# Editing an antibody against a bacterial YdhG-like domain-containing protein

Target sequence: MPSQRINQLLEDIQFLNPAHFELLQGVRKLVLELDRTMTEEVKYGGILFSANKAFCGIFAYSQHVSLEFSAGASLPDPHQILEGAGKLRRHIKLRSLPDAATKRVFEYLMAAYKMRAASA

Starting Fv, numbered sequentially along each chain (H: heavy, L: light; target residues carry no prefix): VH: QVQLVQSGAEVKKPGSSVKVSCKASGGTFSNYDYSWVRQAPGQGLEYLGYIDDVDLETRYNQKFKGRVTITADKSTSTAYMELSSLRSEDTAVYYCARWYWGPIGEGQLDYWGQGTMVTVSS VL: DVVMTQSPLSLPVTLGQPASISCRSSQSLLDSFGYEPLYWFQQRPGQSPRRLIYKASNRASGVPDRFSGSGSGTDFTLKISRVEAEDVGVYYCMQGLQDPYTFGQGTKLEIK

Folding the sequences together gives this model.
Amino acid sequence: MPSQRINQLLEDIQFLNPAHFELLQGVRKLVLELDRTMTEEVKYGGILFSANKAFCGIFAYSQHVSLEFSAGASLPDPHQILEGAGKLRRHIKLRSLPDAATKRVFEYLMAAYKMRAASA
Amino acid sequence: QVQLVQSGAEVKKPGSSVKVSCKASGGTFSNYDYSWVRQAPGQGLEYLGYIDDVDLETRYNQKFKGRVTITADKSTSTAYMELSSLRSEDTAVYYCARWYWGPIGEGQLDYWGQGTMVTVSS
Amino acid sequence: DVVMTQSPLSLPVTLGQPASISCRSSQSLLDSFGYEPLYWFQQRPGQSPRRLIYKASNRASGVPDRFSGSGSGTDFTLKISRVEAEDVGVYYCMQGLQDPYTFGQGTKLEIK
């Protein structure tokens, strides 16, 4: 069951931008389906996801929804989708729900999820 | 515009308690953790603890555990900090401050109250 | 507790010149998601503190762009590119990684 803070964040996102709300909820569903033990917490203005270890987060920014990978620099990126220049984090910018398929969100989510177990 | 307005200065005797209020006005109380920080005269900042505005969960600095109680009343948009068993070293300005945790991806806004001087003297 | 150590503690600066303040933590501030919850605050004389920088390098809304934060791990820096008269005050770093949150000792910036 999502916490009261998660529900409040979702309500706020829906108020600010209903399209970003639907997009975030769609991606969030994909993340939660990876592992039934997946936990969520509100941090840094978004939702961070952990299964044993935090590995990704979803952020609704003013112009897009960002799916961010904590160890994204180590992810395989065969389609050159990942953005970011930091030492560790990479992200995928999403502007509409079809972008999730076009930018192969589930493929990258699965890779990130599998990689979090290797570092445990 | 959001403002945090604190209750007025207090003079207290050792061994007594003080309760400082912090009212959010001009905006909403929601989407914030309300923190309390103090500053003894001529000294730096010291964190006391916070309360979550949704779940009303509290966290306290262990240095003050047992003497500090932080509460909130959502219906009046007011946070409270009570410090018991006062000592002269508790003389300080007490600040409330907000930590925005909402969804807007740019910097979290952090508003501070004007401070409440609490003087503990015999 | 995480100990935050600032240097210098007193910083006289000539108007229009740059200023730099160092903050060192007793342990890495890198969290499990790859952010560093390191904050900088300004307290002008007689005023409440005001947040300048969050997450080590992000400027808070309404803060002039002459203020910048940098660093990672245990070593962080606040820079003012050109000091103005209104910048007089005390600057504090704070870590938000581990309870209790802790502040550095403060750096008093003065115009010489």
């Amino acid at each position: 069951m999502p916490s009261q803070r998660i529900n409040q964040l979702l309500e706020d996102i829906q108020f600010l931008n209903p399209a970003h709300f639907e997009l975030l909820q769609g991606v969030r569903k994909l993340v939660l389906e990876l592992d039934r033990t997946m936990t969520e917490e509100v941090k840094y203005g978004g939702i961070l996801f952990s299964a044993n270890k935090a590995f990704c987060g979803i952020f609704a920014y003013s112009q897009h929804v960002s799916l961010e990978f904590s160890a994204g620099a180590s992810l395989p990126d065969p389609h050159q989708i990942l953005e970011g220049a930091g030492k560790l984090r990479r992200h995928i910018k999403l502007r509409s729900l079809p972008d999730a398929a076009t930018k192969r969100v589930f493929e990258y989510l699965m890779a990130a999820y599998k990689m979090r177990a290797a570092s445990a | 515009q959001v403002q945090l307005v604190q209750s007025g200065a207090e003079v207290k005797k050792p061994g007594s308690s003080v309760k400082v209020s912090c009212k959010a006005s001009g905006g909403t109380f929601s989407n914030y953790d309300y923190s309390w920080v103090r500053q003894a005269p001529g000294q730096g900042l010291e964190y006391l603890g916070y309360i979550d505005d949704v779940d009303l969960e509290t966290r306290y600095n262990q240095k003050f555990k047992g003497r500090v109680t932080i509460t909130a009343d959502k219906s009046t948009s007011t946070a409270y900090m009570e410090l018991s068993s006062l000592r002269s070293e508790d003389t300080a300005v007490y600040y409330c401050a907000r930590w925005y945790w909402g969804p807007i991806g740019e910097g979290q806004l952090d508003y501070w109250g004007q401070g409440t001087m609490v003087t503990v003297s015999s | 507790d995480v100990v935050m150590t600032q240097s210098p503690l007193s910083l006289p600066v000539t108007l229009g010149q740059p200023a730099s303040i160092s903050c060192r933590s007793s342990q890495s501030l890198l969290d499990s998601f790859g952010y560093e919850p390191l904050y900088w605050f300004q307290q002008r004389p007689g005023q409440s503190p005001r947040r300048l920088i969050y997450k080590a390098s992000n400027r808070a809304s309404g803060v002039p762009d002459r203020f910048s934060g940098s660093g990672s791990g245990t070593d962080f820096t606040l820079k003012i590119s050109r000091v103005e008269a209104e910048d007089v005050g005390v600057y504090y770093c704070m870590q938000g990684l581990q309870d209790p949150y802790t502040f550095g000792q403060g750096t008093k910036l003065e115009i010489k």

Every structure and effect on binding here is a computed prediction, not a measurement.

## Design 1

Does H:N31->L improve or worsen binding to the target?

It is predicted to improve it. In CDR-H1, H:N31 hydrogen-bonds to the target's D12, whereas leucine lies against R5, Q8 and L9, probably suiting the nonpolar parts of these helix side chains. H:Y100 takes over bonding to D12, L:L30 meets L88 and L:F33 meets F49, although H:W101 loses its packing on R5, Q8 and V42. This design becomes the template, the base for further edits.

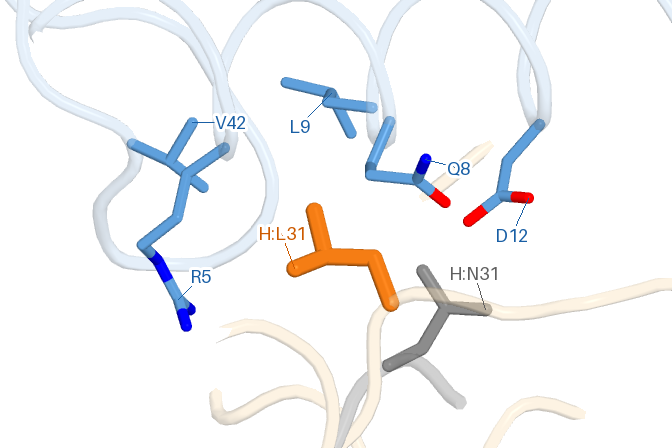
H:N31->L beside R5, Q8, L9 and D12, with the old side chain gray, the new orange and target residues blue. Throughout, dashed lines are the polar contacts of just the one model drawn; the text follows the consensus of the predictions, so the two can differ.

## Design 2

What binding outcome is expected from H:L31->T/L:Y39->H relative to the template?

Binding is likely impaired. Threonine keeps Q8 and bonds to D12 in place of H:Y100, but gives up R5 and L9. In CDR-L1, histidine loses the faint touch of L:Y39 on Y44. Reduced helix coverage may matter, though either edit could be responsible.

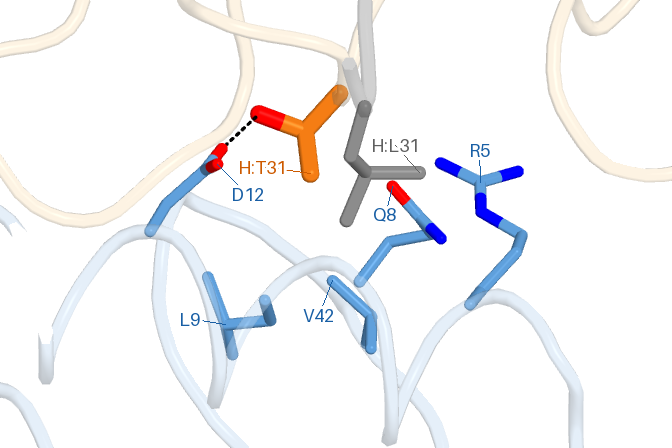
H:L31->T beside R5, Q8, L9 and D12.

## Design 3

What happens to binding when the binder carries H:D33->I/L:G34->A?

Predicted binding improves. In CDR-L1, alanine keeps glycine's backbone hydrogen bond to R89 and adds packing against S70, L88 and R89. In CDR-H1, isoleucine forfeits a salt bridge to R5 and finds no lasting contact, while H:P103 gains L16. Alanine's methyl plausibly fills a small gap, but neither edit is tested alone. Both enter the template.

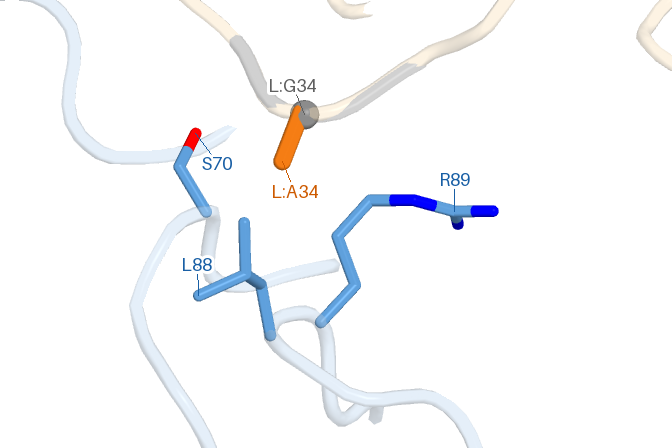
L:G34->A beside S70, L88 and R89.

## Design 4

Is the antibody a worse binder than the template after L:P37->L?

Yes, it is predicted to bind far worse. Both side chains at this CDR-L1 position rest against Y44. H:W101 gains packing on that tyrosine, but L:D31 loses it. Such modest changes hardly explain the drop; proline's rigid ring may hold the loop in shape.

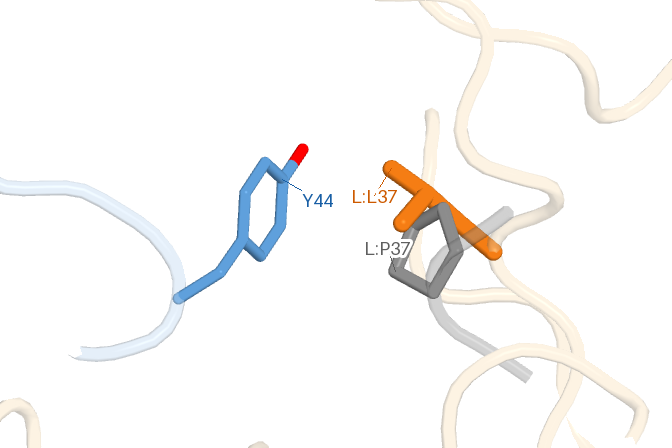
L:P37->L beside Y44.

## Design 5

Does L:F33->L undermine what the template already does well?

Yes, it severely undermines predicted binding. In CDR-L1, L:F33 sits against L48, F49 and A54, with a backbone hydrogen bond to S70. Leucine keeps L48 and A54, loses F49 and merely packs against S70. A broad, flat ring probably fits this hydrophobic patch better than a branched chain.

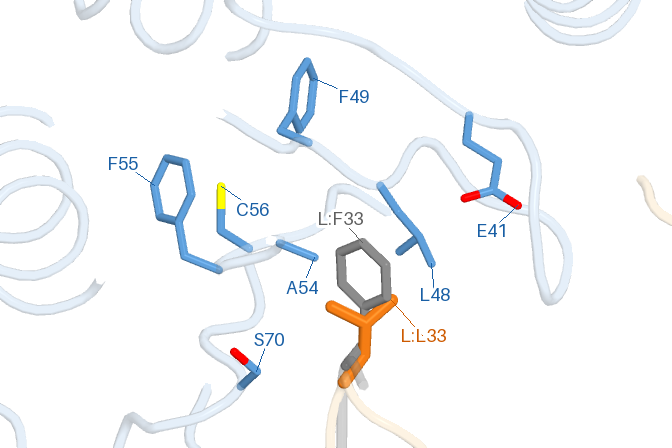
L:F33->L beside L48, F49, A54 and S70.

## Design 6

Which way does affinity move with L:Y35->F/L:Y39->H?

Sharply downward, by prediction. In CDR-L1, L:Y35 nestles against Y44, F59 and R89 and hydrogen-bonds to E68, while L:Y39 grazes Y44. Phenylalanine lacks the hydroxyl for that bond. However, this design cannot be placed reliably on the target, so its contacts and each edit's share are unknown.

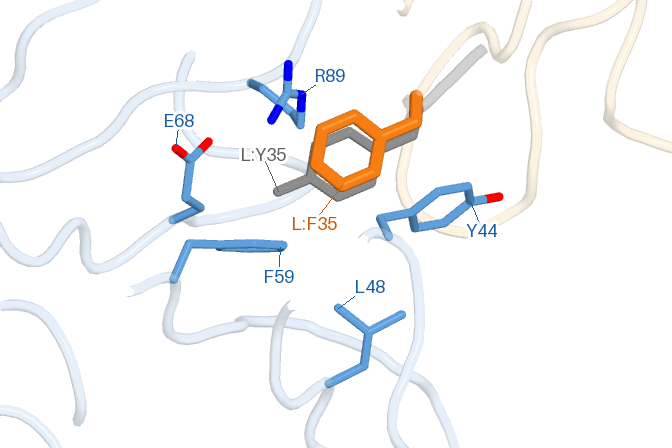
L:Y35->F with Y44, F59, E68 and R89.

## Design 7

Does H:P103->G/L:Y35->H improve or worsen binding?

It greatly worsens modelled binding. In CDR-H3, H:P103 covers I13, L16 and A60, whereas glycine only brushes G45. Histidine preserves the contacts of L:Y35 with Y44, R89 and E68 but misses F59. Both edits remove nonpolar surface, and glycine may also loosen its loop, so either could contribute.

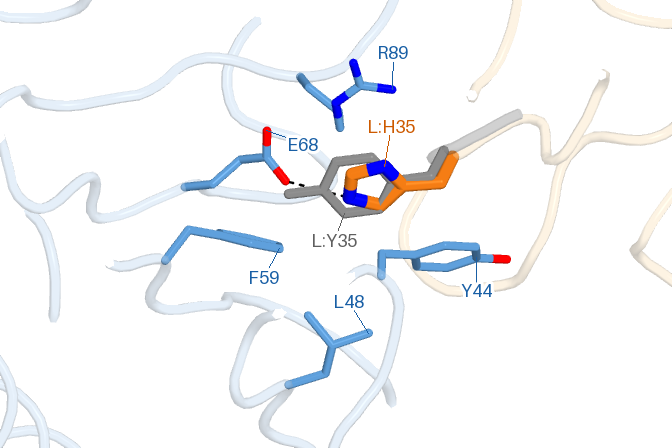
L:Y35->H beside Y44, F59, E68 and R89.

## Design 8

How is L:Y39->T expected to bind relative to the template?

Likely much worse. Tyrosine only skims Y44, and threonine makes no consistent target contact. The contacts do not explain so large a loss; perhaps the ring supports the antibody's own loops.

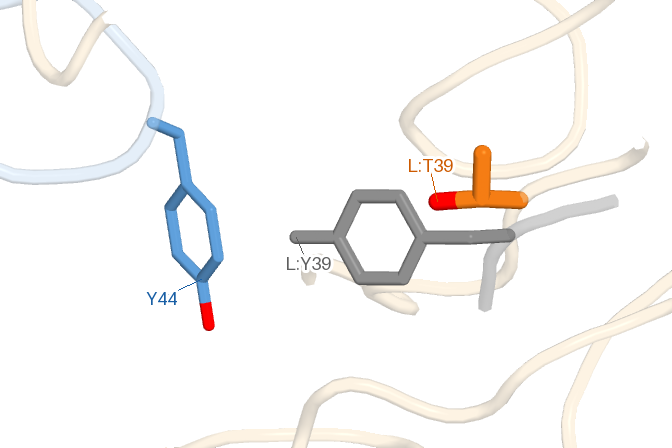
L:Y39->T with Y44.

## Design 9

What happens to binding with H:L31->V/H:D55->S?

It is expected to deteriorate. The shorter valine loses leucine's hold on R5, Q8 and L9. In CDR-H2, serine exchanges a salt bridge to R5 for packing on M1. H:Y32 picks up Q8 and D12, apparently too little to compensate.

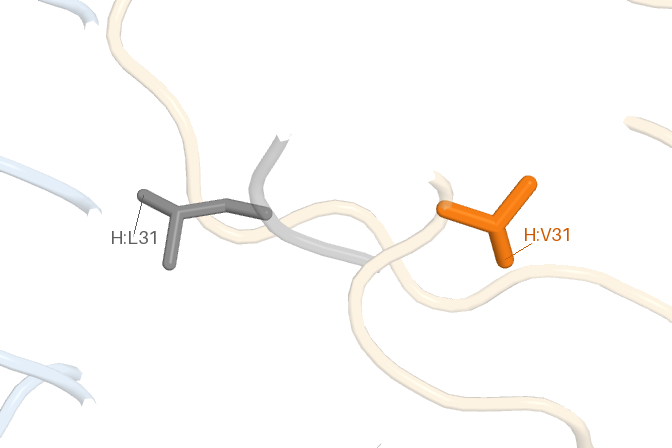
H:L31->V, with the old binder laid onto the new pose and no target residue close enough to draw.

## Design 10

Does H:P103->V/L:F33->Q make a worse binder than the template?

Yes, a far worse one in the prediction. Valine keeps none of proline's contacts with I13, L16 and A60. Glutamine retains L48, A54 and the backbone bond to S70, but loses F49 and brings a polar amide to a nonpolar patch. Either change may outweigh the new hydrogen bond from H:E106 to S62.

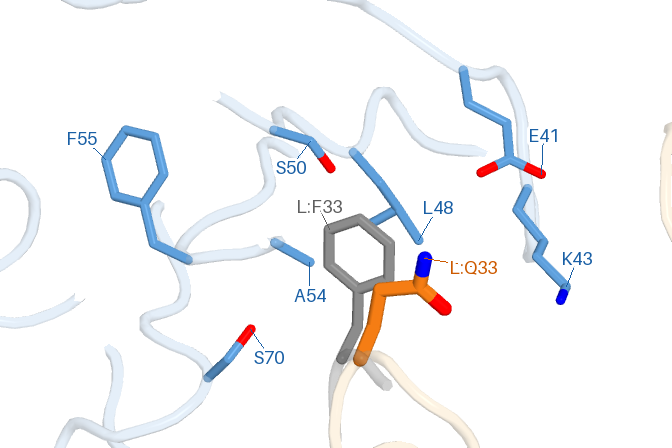
L:F33->Q beside L48, A54 and S70.

## Design 11

Does H:L31->N/L:A34->G undermine the template's strengths?

Yes, computed binding weakens. Both edits restore starting residues. Asparagine reaches Q8 but not R5 or L9, and glycine keeps the backbone bond to R89 without alanine's packing. This suggests that nonpolar bulk helps at one or both sites.

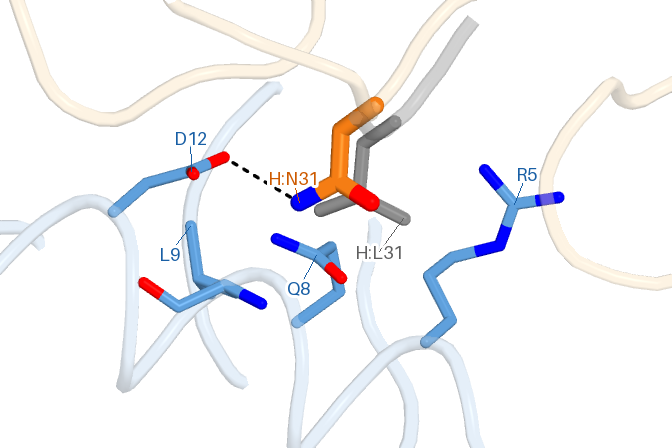
H:L31->N beside R5, Q8, L9 and D12.

## Design 12

In which direction does affinity move with H:D55->I?

Predicted affinity moves downward. The salt bridge to R5 gives way to glancing contacts with M1, Q4 and R5, and H:I104 loses L16. As the edit stands alone, it suggests that this position benefits from a negative charge facing the arginine.

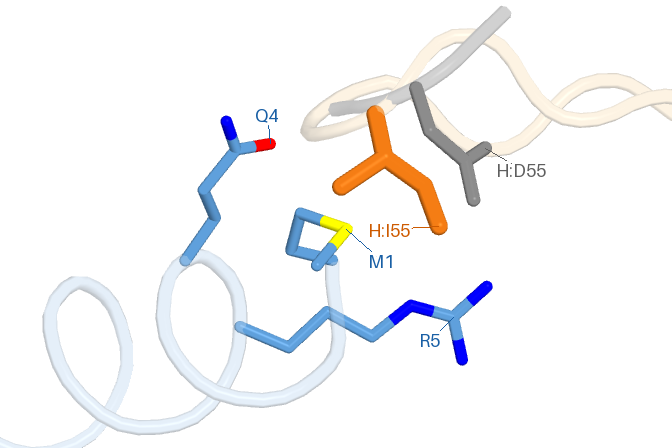
H:D55->I beside M1, Q4 and R5.

## Design 13

Does H:F29->L/H:D52->S/H:I104->D/L:D99->F improve or worsen binding?

It improves predicted binding. In CDR-H1, H:L29 keeps phenylalanine's contacts with D12 and L16 and adds F15. In CDR-H2, H:S52 gives up a salt bridge to R5, but H:E57 forms one. In CDR-H3, H:D104 lies against Y61 where isoleucine met L16. Position L:99 in CDR-L3 has no stable target contact before or after.

H:L31 also gains a backbone hydrogen bond to D12. A closer fit along the helix may explain the gain, but no single edit can take the credit. All four enter the template.

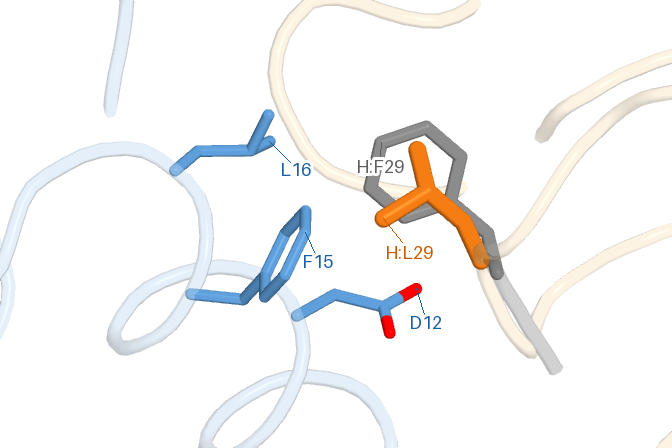
H:F29->L beside D12, F15 and L16.

## Design 14

What outcome is expected from H:V54->L/H:D55->G/L:A34->R/L:Y35->I relative to the template?

Binding is likely much impaired. The edits replace CDR-H2 residues that hold Q4, R5 and Q8, and CDR-L1 residues that hold Y44, F59, E68, L88 and R89. No trustworthy pose emerges, so explanations are tentative: glycine removes a charge, arginine may repel R89, and isoleucine cannot reproduce tyrosine's bond to E68.

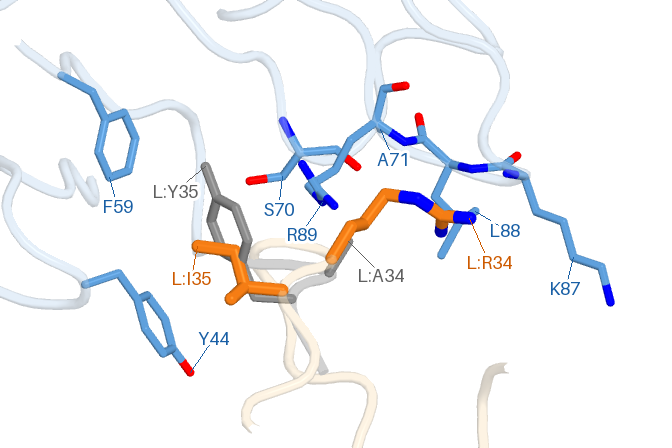
L:A34->R/L:Y35->I laid onto the earlier design's pose, with Y44, F59, L88 and R89.

## Design 15

What happens to binding when the antibody carries H:V54->L/H:D55->S?

Modelled binding deteriorates sharply. Leucine still meets Q8 but loses valine's backbone hydrogen bond to Q4, and serine drops the salt bridge to R5. H:S30 also loses its bond to Q8, while H:P103 trades L16 for A60. Together the edits seem to disturb the polar contacts along the helix.

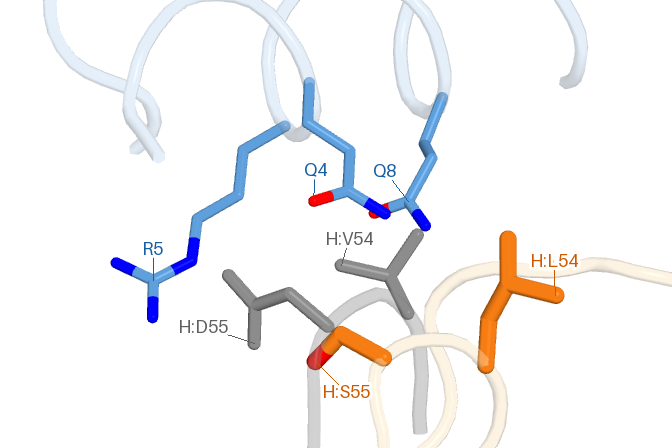
H:V54->L/H:D55->S beside Q4, R5 and Q8.

## Design 16

Is the binder worse than the template after L:F33->M?

Yes, it is expected to bind far worse. Methionine reaches L48, A54, F55, C56 and S70, yet loses F49 and the backbone bond to S70. Leucine and glutamine also miss F49, suggesting that the ring's shape matters more than hydrophobicity alone.

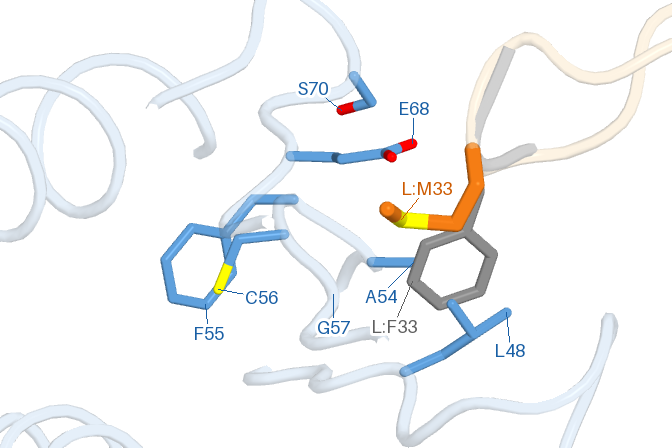
L:F33->M beside L48, A54, F55, C56 and S70.

## Design 17

Does H:S30->T/H:W101->M/L:F33->Y/L:Y35->D undermine what the template does well?

Yes, predicted binding falls steeply. In the template, H:S30 in CDR-H1 hydrogen-bonds to Q8 and D12, H:W101 in CDR-H3 grazes V42 and G45, and the two light-chain rings pack extensively. The new pose is too uncertain to read. Aspartate may repel E68, and a hydroxyl may fit poorly at L:33, but neither effect is isolated.

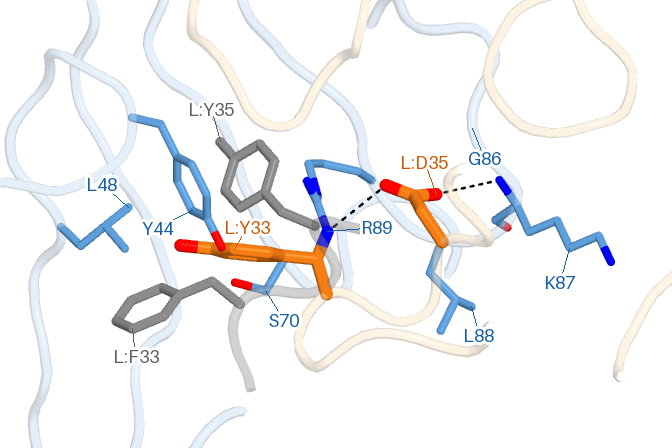
L:F33->Y/L:Y35->D with Y44, L48, S70 and R89.

## What the target wants from a binder

Design 13 is the best overall, with a confidently modelled interface and far better predicted binding than the start. It carries H:F29->L/H:N31->L/H:D33->I/H:D52->S/H:I104->D/L:G34->A/L:D99->F.

Its sequence: VH: QVQLVQSGAEVKKPGSSVKVSCKASGGTLSLYIYSWVRQAPGQGLEYLGYISDVDLETRYNQKFKGRVTITADKSTSTAYMELSSLRSEDTAVYYCARWYWGPDGEGQLDYWGQGTMVTVSS VL: DVVMTQSPLSLPVTLGQPASISCRSSQSLLDSFAYEPLYWFQQRPGQSPRRLIYKASNRASGVPDRFSGSGSGTDFTLKISRVEAEDVGVYYCMQGLQFPYTFGQGTKLEIK

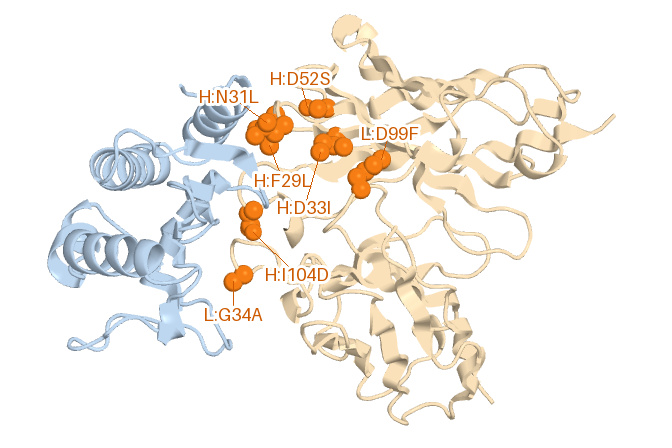
The whole final complex, with the target pale blue, the binder pale orange and side chains that differ from the start as orange spheres.

Along the target helix from Q4 to L16, the predictions favor nonpolar packing mixed with polar anchors. The clearest preferences are leucine at H:31, against Q8 and L9, and aspartate at H:55, facing R5. H:L29, H:V54 and H:P103 add packing, H:S30 and H:Y100 bond to D12, and H:E57 pairs with R5, though none is tested alone. Not every salt bridge is needed: those from H:D33 and H:D52 disappear in designs predicted to improve.

On the target's strands and loops, the predictions favor an aromatic CDR-L1: phenylalanine at L:33 against L48, F49 and A54 and, on evidence from combined edits, tyrosine at L:35 reaching F59 and E68, with a small alanine between them.

They argue against replacing either ring, shrinking H:L31 or removing the charge of H:D55. They also favor keeping L:P37 and L:Y39, whose replacement costs far more than their modest target contacts suggest.